# Mutating a minibinder against a Thermocrispum SsgA family regulator

The target was an SsgA family sporulation/cell division regulator from Thermocrispum.

Target sequence: MMFEHDIRKTLDAQVTVNGSTPRPMDVQFRYSPEDPYALWMVFPTQTWCFARDLLLDALDGVPSGKGDVHIHSEDDKLCVHISSPDGRAQIRFPRSEVAAFAAGSTALVPRGAETDYLDLDAVLAKIFASSASADWTPQR

Starting binder: MISDEEVERRLEEIERRLDAYLAGGGSALYEFMKAGIEFFRELFSSPPDEVDYEEARNLIEKYREVAAAAKSKYLEAILDDLERLADERRASA

Computed backbone of the complex, before any changes:
């Protein structure tokens, strides 16, 4: 997926799957103002998409997480824990390189300004207006 | 063949992916999507031969309008997984 004004950064990560010996892997982070609340973490075989705030909080030293994704800082590393159908993985990134990507993303869209690019309330208002004659309510 | 336990595990996995994606918190879209997953869970609480699969399909189609309005390919992928789960459940009936 390619958007105008997206940013991308490939990082040398160390990946551990289900407690295995760490293996080096190139992992690419991507961010675009077209989905300003989230970022993409791209592996050779699969992709994760998660809230940018999880990464930003962890870079600020506040462990973060929800759902499949939990992130924390550890010395000069940023550690991402994710679930997969086959197990769990830990990905350790150079913290300074992740911070550089995060800074690029906030230069494009400052934290708190995401609604300038995607207004989620407007999305729902449009949906409810277009479906005023439709039944969205479950029978329970 | 898919068991009740496997259905619940896959719904929880789908919900956890949604939670991570929309963890920016407090958005009405996030709460609306969570309500949809709960309704889907309710539909699938019935035995496989009593599940209203047309209602499940209709719910998924309505939520695809939400994904399109948000221009979110990741929400589309989540809905694809819900549809696949419904298809597998129906095949077990």
């Amino acid at each position: 997926m390619m958007f105008e004004h997206d940013i991308r950064k490939t990082l040398d990560a160390q990946v551990t799957v289900n407690g295995s010996t760490p293996r080096p892997m190139d992992v690419q982070f991507r961010y675009s103002p077209e989905d300003p609340y989230a970022l993409w973490m791209v592996f050779p075989t699969q992709t994760w998409c998660f809230a940018r705030d999880l990464l930003l909080d962890a870079l600020d030293g506040v462990p973060s997480g929800k759902g499949d994704v939990h992130i924390h800082s550890e010395d000069d590393k940023l550690c991402v824990h994710i679930s997969s159908p086959d197990g769990r993985a830990q990905i350790r990134f150079p913290r300074s390189e992740v911070a550089a990507f995060a800074a690029g993303s906030t230069a494009l869209v400052p934290r708190g300004a995401e609604t300038d690019y995607l207004d989620l309330d407007a999305v729902l208002a449009k949906i409810f207006a277009s479906s005023a004659s439709a039944d969205w309510t479950p029978q329970r | 063949m898919i068991s009740d336990e496997e259905v619940e595990r896959r719904l929880e996995e789908i919900e956890r992916r949604l939670d991570a994606y929309l963890a920016g918190g407090g958005s009405a879209l996030y709460e609306f999507m969570k309500a949809g997953i709960e309704f889907f869970r309710e539909l699938f609480s019935s035995p496989p031969d009593e599940v209203d699969y047309e209602e499940a399909r209709n719910l998924i189609e309505k939520y695809r309008e939400v994904a399109a309005a948000a221009k979110s390919k990741y929400l589309e992928a989540i809905l694809d997984d819900l549809e696949r789960l419904a298809d597998e459940r129906r095949a077990s009936a």

Every structure here, and every gain, loss or tie in binding, was computed rather than measured.

## Helices 2 to 4 and the target's hydrophobic side chains

With p.Phe32Arg and p.Lys62Glu in the binder, predicted binding fell sharply. The binder's Phe32, in helix 2, had rested against target Leu124, Phe128 and Trp136. Its Lys62, in helix 3, had also touched target Trp136 and hydrogen-bonded to the backbone of target Asp135. The mutant could not be placed reliably on the target. A charge in that oily cluster was a plausible cause, as was the lost lysine. The starting design remained the incumbent, the best so far and the parent of the next mutant.

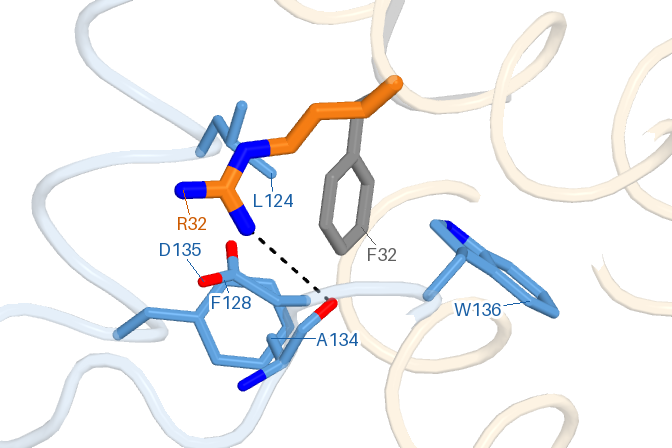
The p.Phe32Arg site, with the old side chain in gray, the new one in orange, and target residues including Leu124, Phe128 and Trp136 in blue. Throughout, dashed lines are the polar contacts of just the one model drawn; the description keeps to bonds found in a majority of the models.

In the model, p.Ala35Gly appeared to leave binding no better or worse, and it was not kept. This helix 2 alanine had no stable partner, and glycine only grazed target Pro138, so the methyl group seemed dispensable.

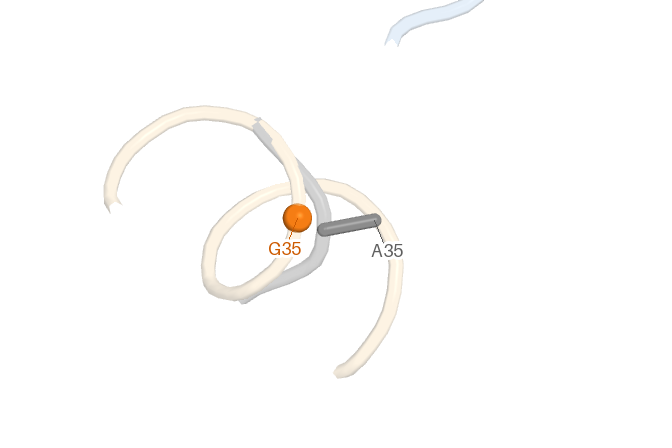
The p.Ala35Gly site, with no target residue near enough to draw.

The binder with p.Glu65Arg was a far weaker predicted hit than the incumbent and was dropped. This helix 3 glutamate had merely brushed target Ile127, yet reversing its charge left no dependable complex. So light a contact did not explain the loss.

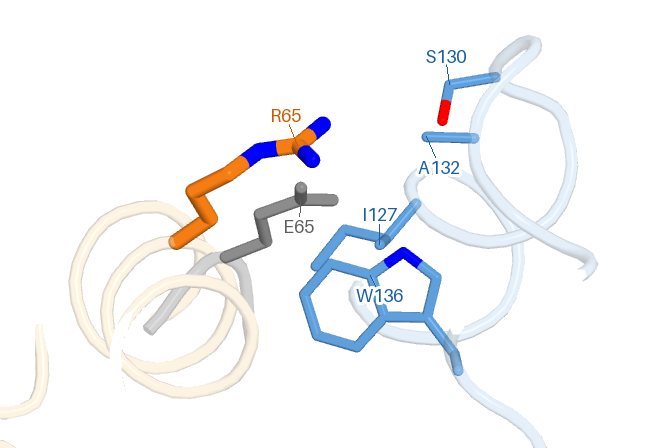
The p.Glu65Arg site with target Ile127, Ser130, Ala132 and Trp136.

When p.Phe39Tyr and p.Tyr74Phe were applied, binding was expected to persist about unchanged, and the incumbent stayed. Either ring at binder position 39, in helix 2, lay against target Pro138, and either ring at 74, in helix 4, met target Trp40 and Cys49. These contacts apparently cared little about a hydroxyl.

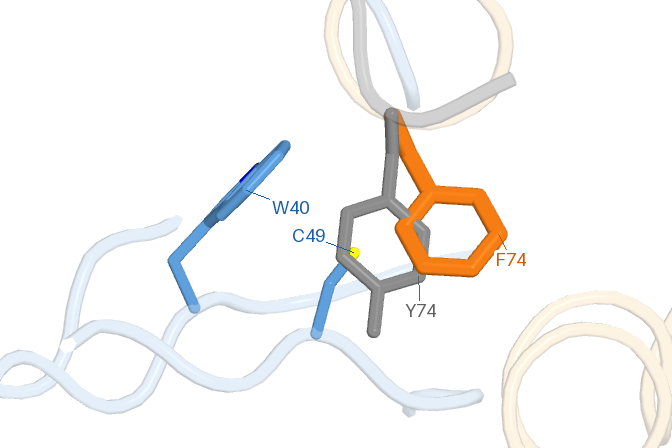
The p.Tyr74Phe site with target Trp40 and Cys49.

## Helix 1 and the target loop around Gly67

With p.Arg16Val in place, predicted binding dropped steeply, and arginine was retained. The binder's Arg16 had lain along target Gly67 and Asp68, hydrogen-bonding to both backbones and to target Ser83. The mutant had no trustworthy placement. Valine is short and branches beside the backbone, so it may have lacked reach or strained the helix.

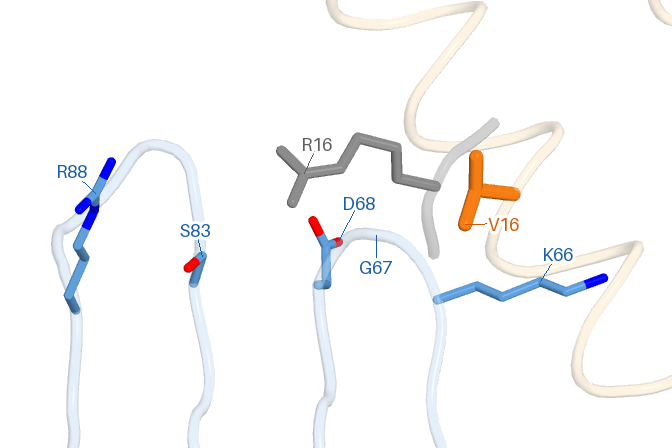
The p.Arg16Val site with target Lys66, Gly67, Asp68, Ser83 and Arg88.

## Around the target helix at Leu120 to Phe128

In the model, p.Ala28Ser with p.Val66Glu appeared to leave the binder far worse at binding, and neither was kept. Binder Ala28, in helix 2, had skimmed target Asp121 and Leu124, while binder Val66, in helix 3, had nestled against target Ile127 and Trp136. No reliable complex emerged. Burying a carboxylate among those nonpolar groups would be costly, although the serine could also have contributed.

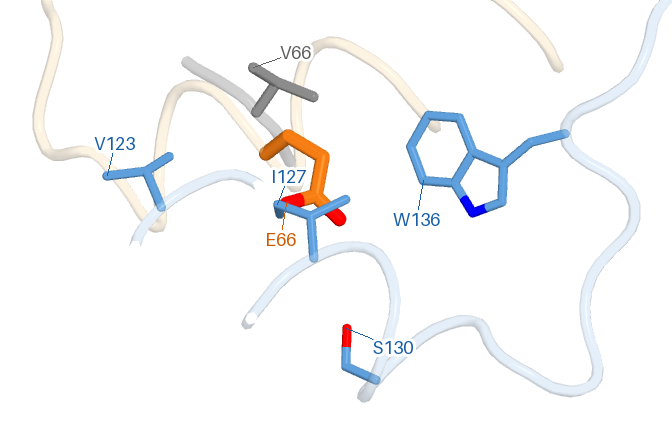
The p.Val66Glu site, with the mutant laid onto the earlier design's pose, beside target Val123, Ile127, Ser130 and Trp136.

The binder with p.Ser27Gly was predicted to be a comparable hit to the incumbent and did not replace it. Near the start of helix 2, serine had lightly touched target Leu120, and glycine touched target Asp121 just as lightly. Little seemed to depend on this side chain.

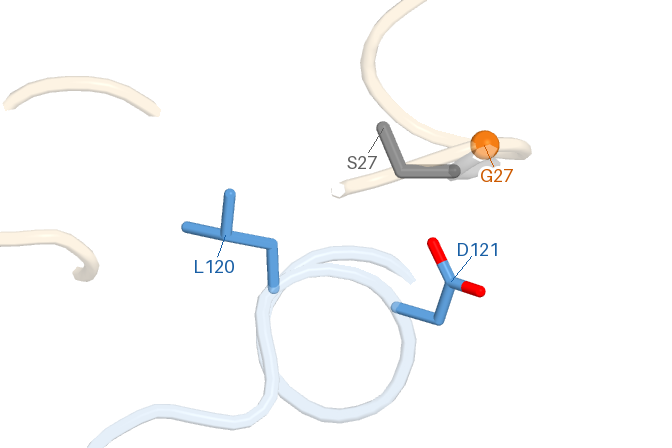
The p.Ser27Gly site with target Leu120 and Asp121.

When p.Gly25Arg was applied, binding was expected to strengthen, and the mutant became the incumbent. Glycine, in the loop between binder helices 1 and 2, had made no lasting contact. Arginine formed a salt bridge with target Asp35 and leaned on target Tyr37 and Leu120. Its charged tip and long hydrocarbon stem probably suited this mixed acidic and nonpolar surface. Elsewhere, binder Tyr30 gained packing against target Lys66, and binder Glu65 against target Trp136.

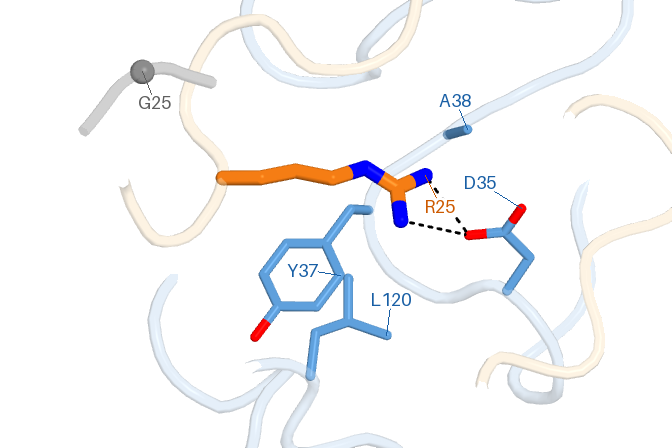
The p.Gly25Arg site, with the old binder laid onto the new pose, beside target Asp35, Tyr37, Ala38 and Leu120.

## The target surface around Asp35 and Asp121

With p.Tyr21Arg and p.Ala70Ser in place, predicted binding fell far below the incumbent's, and both were discarded. Binder Tyr21, in helix 1, had hydrogen-bonded to target Asp35 and fitted against target Asp35, Ala38 and Cys49. Binder Ala70, in helix 3, had only grazed target Leu118, Leu120 and Val123. The mutant's position was uncertain. Arginine might have paired with the aspartate but could not imitate a ring, though the serine's share of the loss was unknown.

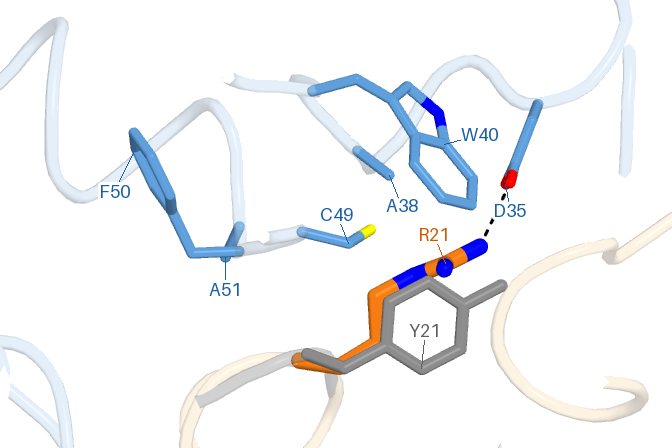
The p.Tyr21Arg site with target residues including Asp35, Ala38, Trp40 and Cys49.

In the model, p.Tyr21Met alone appeared to leave binding much worse, so tyrosine stayed. Methionine gave no convincing complex, which suggested that hydrophobicity was not enough. The site seemed to need the flat ring, the hydroxyl's bond to target Asp35, or both.

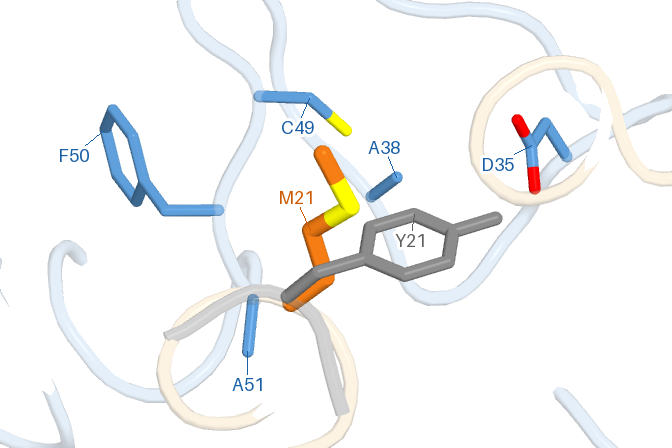
The p.Tyr21Met site with target Asp35, Ala38, Cys49, Phe50 and Ala51.

The binder with p.Ala28Val was a far weaker predicted hit than the incumbent and was set aside. Alanine had just reached target Asp121 and Leu124, whereas the valine mutant found no secure placement. A light contact can mean little spare room, and two extra methyl groups may have crowded the target helix.

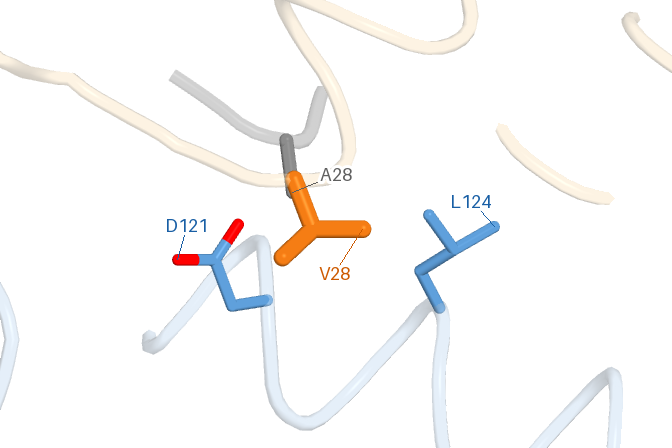
The p.Ala28Val site with target Asp121 and Leu124.

## Helix 1, helix 4 and the contact with target Leu120

When p.Arg16Met and p.Lys73Phe were applied, binding was expected to hold roughly level, and neither was carried forward. Binder Met16 lost arginine's side-chain hydrogen bonds but still lay along target Gly67 and Asp68, kept the backbone bond to Asp68, and reached target Ser84. In helix 4, binder Phe73 met target Met1, where the incumbent's lysine had no steady partner. Set beside the valine result, this hinted that a long, flexible chain mattered more than charge at position 16, unless the phenylalanine had masked a loss.

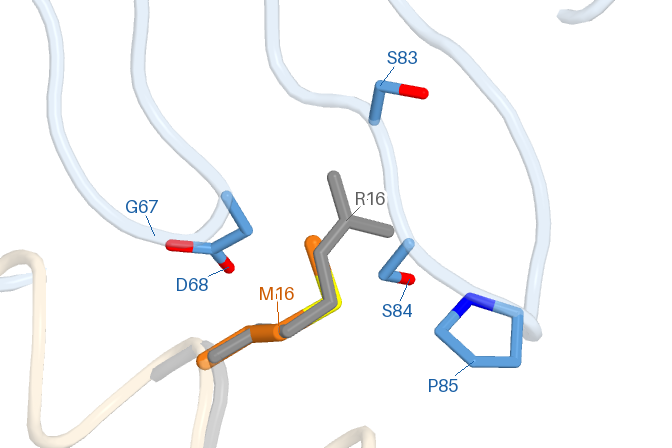
The p.Arg16Met site with target Gly67, Asp68, Ser83, Ser84 and Pro85.

With p.Glu13Asp and p.Leu29Met in place, predicted binding fell, and the incumbent stood. In helix 1, binder Glu13 had sat near the like charge of target Asp86, and aspartate instead packed against target Pro85. In helix 2, binder Met29 kept leucine's contact with target Leu120, adding target Leu124 and a backbone hydrogen bond to target Asp121. However, binder Arg25 lost its salt bridge and its contact with target Leu120, which may have outweighed those additions.

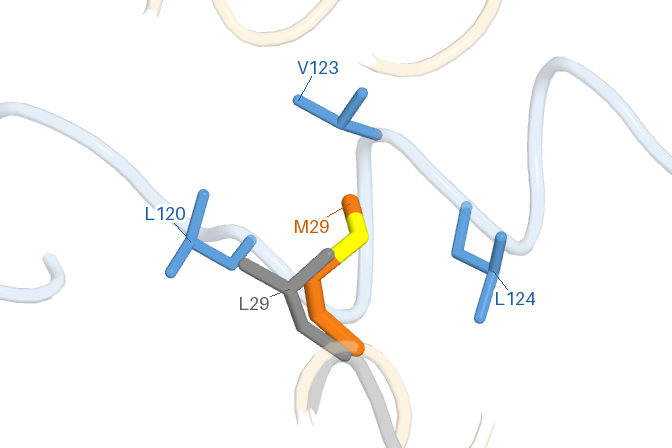
The p.Leu29Met site with target Leu120, Val123 and Leu124.

In the model, p.Arg17Tyr with p.Lys73Gln appeared to leave binding far worse, and both were dropped. Binder Arg17, in helix 1, had scarcely touched target Asp68, and binder Lys73 had no stable contact. These sparse contacts did not explain why the mutant lacked a reliable pose.

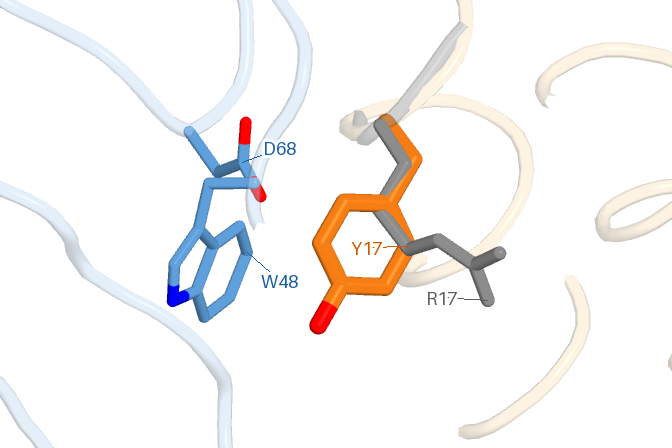
The p.Arg17Tyr site, with the mutant laid onto the earlier design's pose, beside target Trp48 and Asp68.

The binder with p.Leu29Ile and p.Tyr74Gln was a stronger predicted hit and became the incumbent. Binder Ile29 stayed against target Leu120 and added a backbone hydrogen bond to target Asp121, while binder Gln74 met target Trp40 and Cys49 as tyrosine had. Binder Ser27 also gained a backbone bond to target Asp121, and binder Leu59 and Tyr63 reached target Pro138, though some packing against target Leu54 and Lys66 was lost. The binder may have settled into a better seat, but neither mutation could be credited alone.

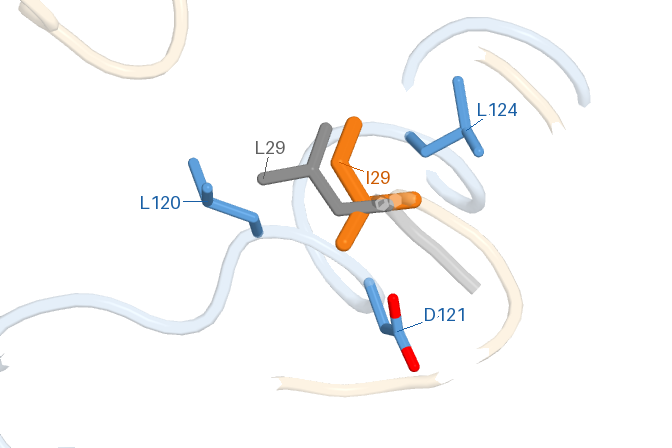
The p.Leu29Ile site with target Leu120, Asp121 and Leu124.

When p.Glu13Ser and p.Phe39Tyr were applied, binding was expected to strengthen, and both entered the incumbent. Binder Glu13 had by then packed against target Pro85, which serine only brushed. Binder Tyr39 gave up phenylalanine's contact with target Pro138, and binder Arg16 lost a hydrogen bond to target Ser83. These losses did not explain the gain. Removing a negative charge near target Asp86 may have helped, but that mutation was never isolated.

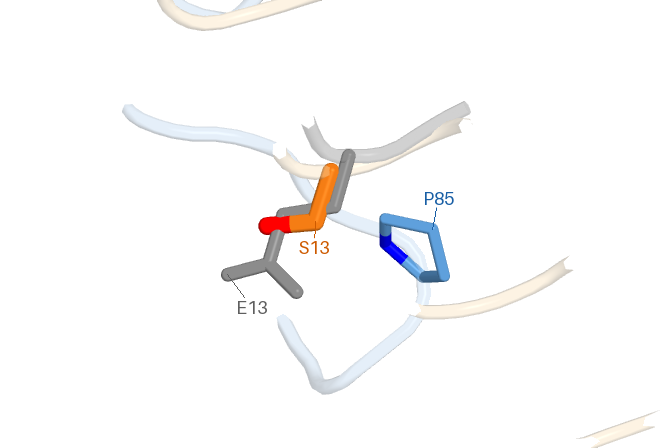
The p.Glu13Ser site with target Pro85.

With p.Ile29Glu and p.Val66Ala in place, predicted binding declined, and neither was kept. Binder Glu29 preserved isoleucine's contacts but brought its charge close to that of target Asp121. Binder Ala66 held target Leu124 but lost valine's contact with target Ile127, and binder Arg25 slipped off target Leu120. Repulsion and thinner packing probably outweighed new contacts elsewhere, such as binder Met33 against target Leu124.

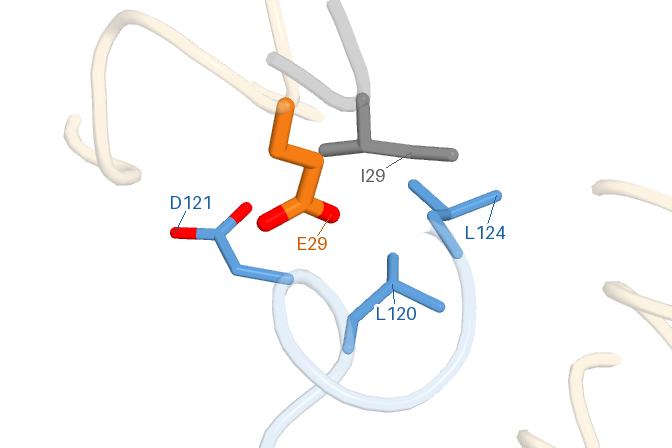
The p.Ile29Glu site with target Leu120, Asp121 and Leu124.

## The whole interface

The best design carried p.Glu13Ser, p.Gly25Arg, p.Leu29Ile, p.Phe39Tyr and p.Tyr74Gln. It was predicted to bind far better than the starting binder, with a confidently modelled interface.

Final binder: MISDEEVERRLESIERRLDAYLAGRGSAIYEFMKAGIEYFRELFSSPPDEVDYEEARNLIEKYREVAAAAKSKQLEAILDDLERLADERRASA

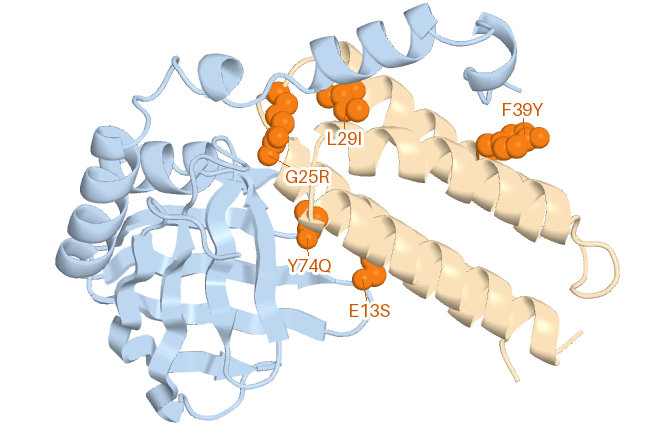
The whole final complex, with the target in pale blue, the binder in pale orange, and side chains that differ from the start as orange spheres.

Along binder helix 1 and the following loop, the predictions favored a long side chain at 16 against target Gly67 and Asp68, tyrosine at 21, and arginine at 25, the last two sharing target Asp35. Against the target's nonpolar stretch from Leu120 to Trp136, they favored hydrophobic binder residues, namely Ile29, Phe32 and Val66, with a small alanine at 28. Serine at binder position 13 and glutamine at 74 belonged to favored pairs, and the evidence at 29, 32 and 66 likewise came only from double mutants.

The predictions disfavored valine at binder positions 16 and 28, replacing the tyrosine at 21, arginine at 65, and mutants that put a charge at 29, 32 or 66. They also went against mutants that added contacts elsewhere while loosening those of the binder's Arg25.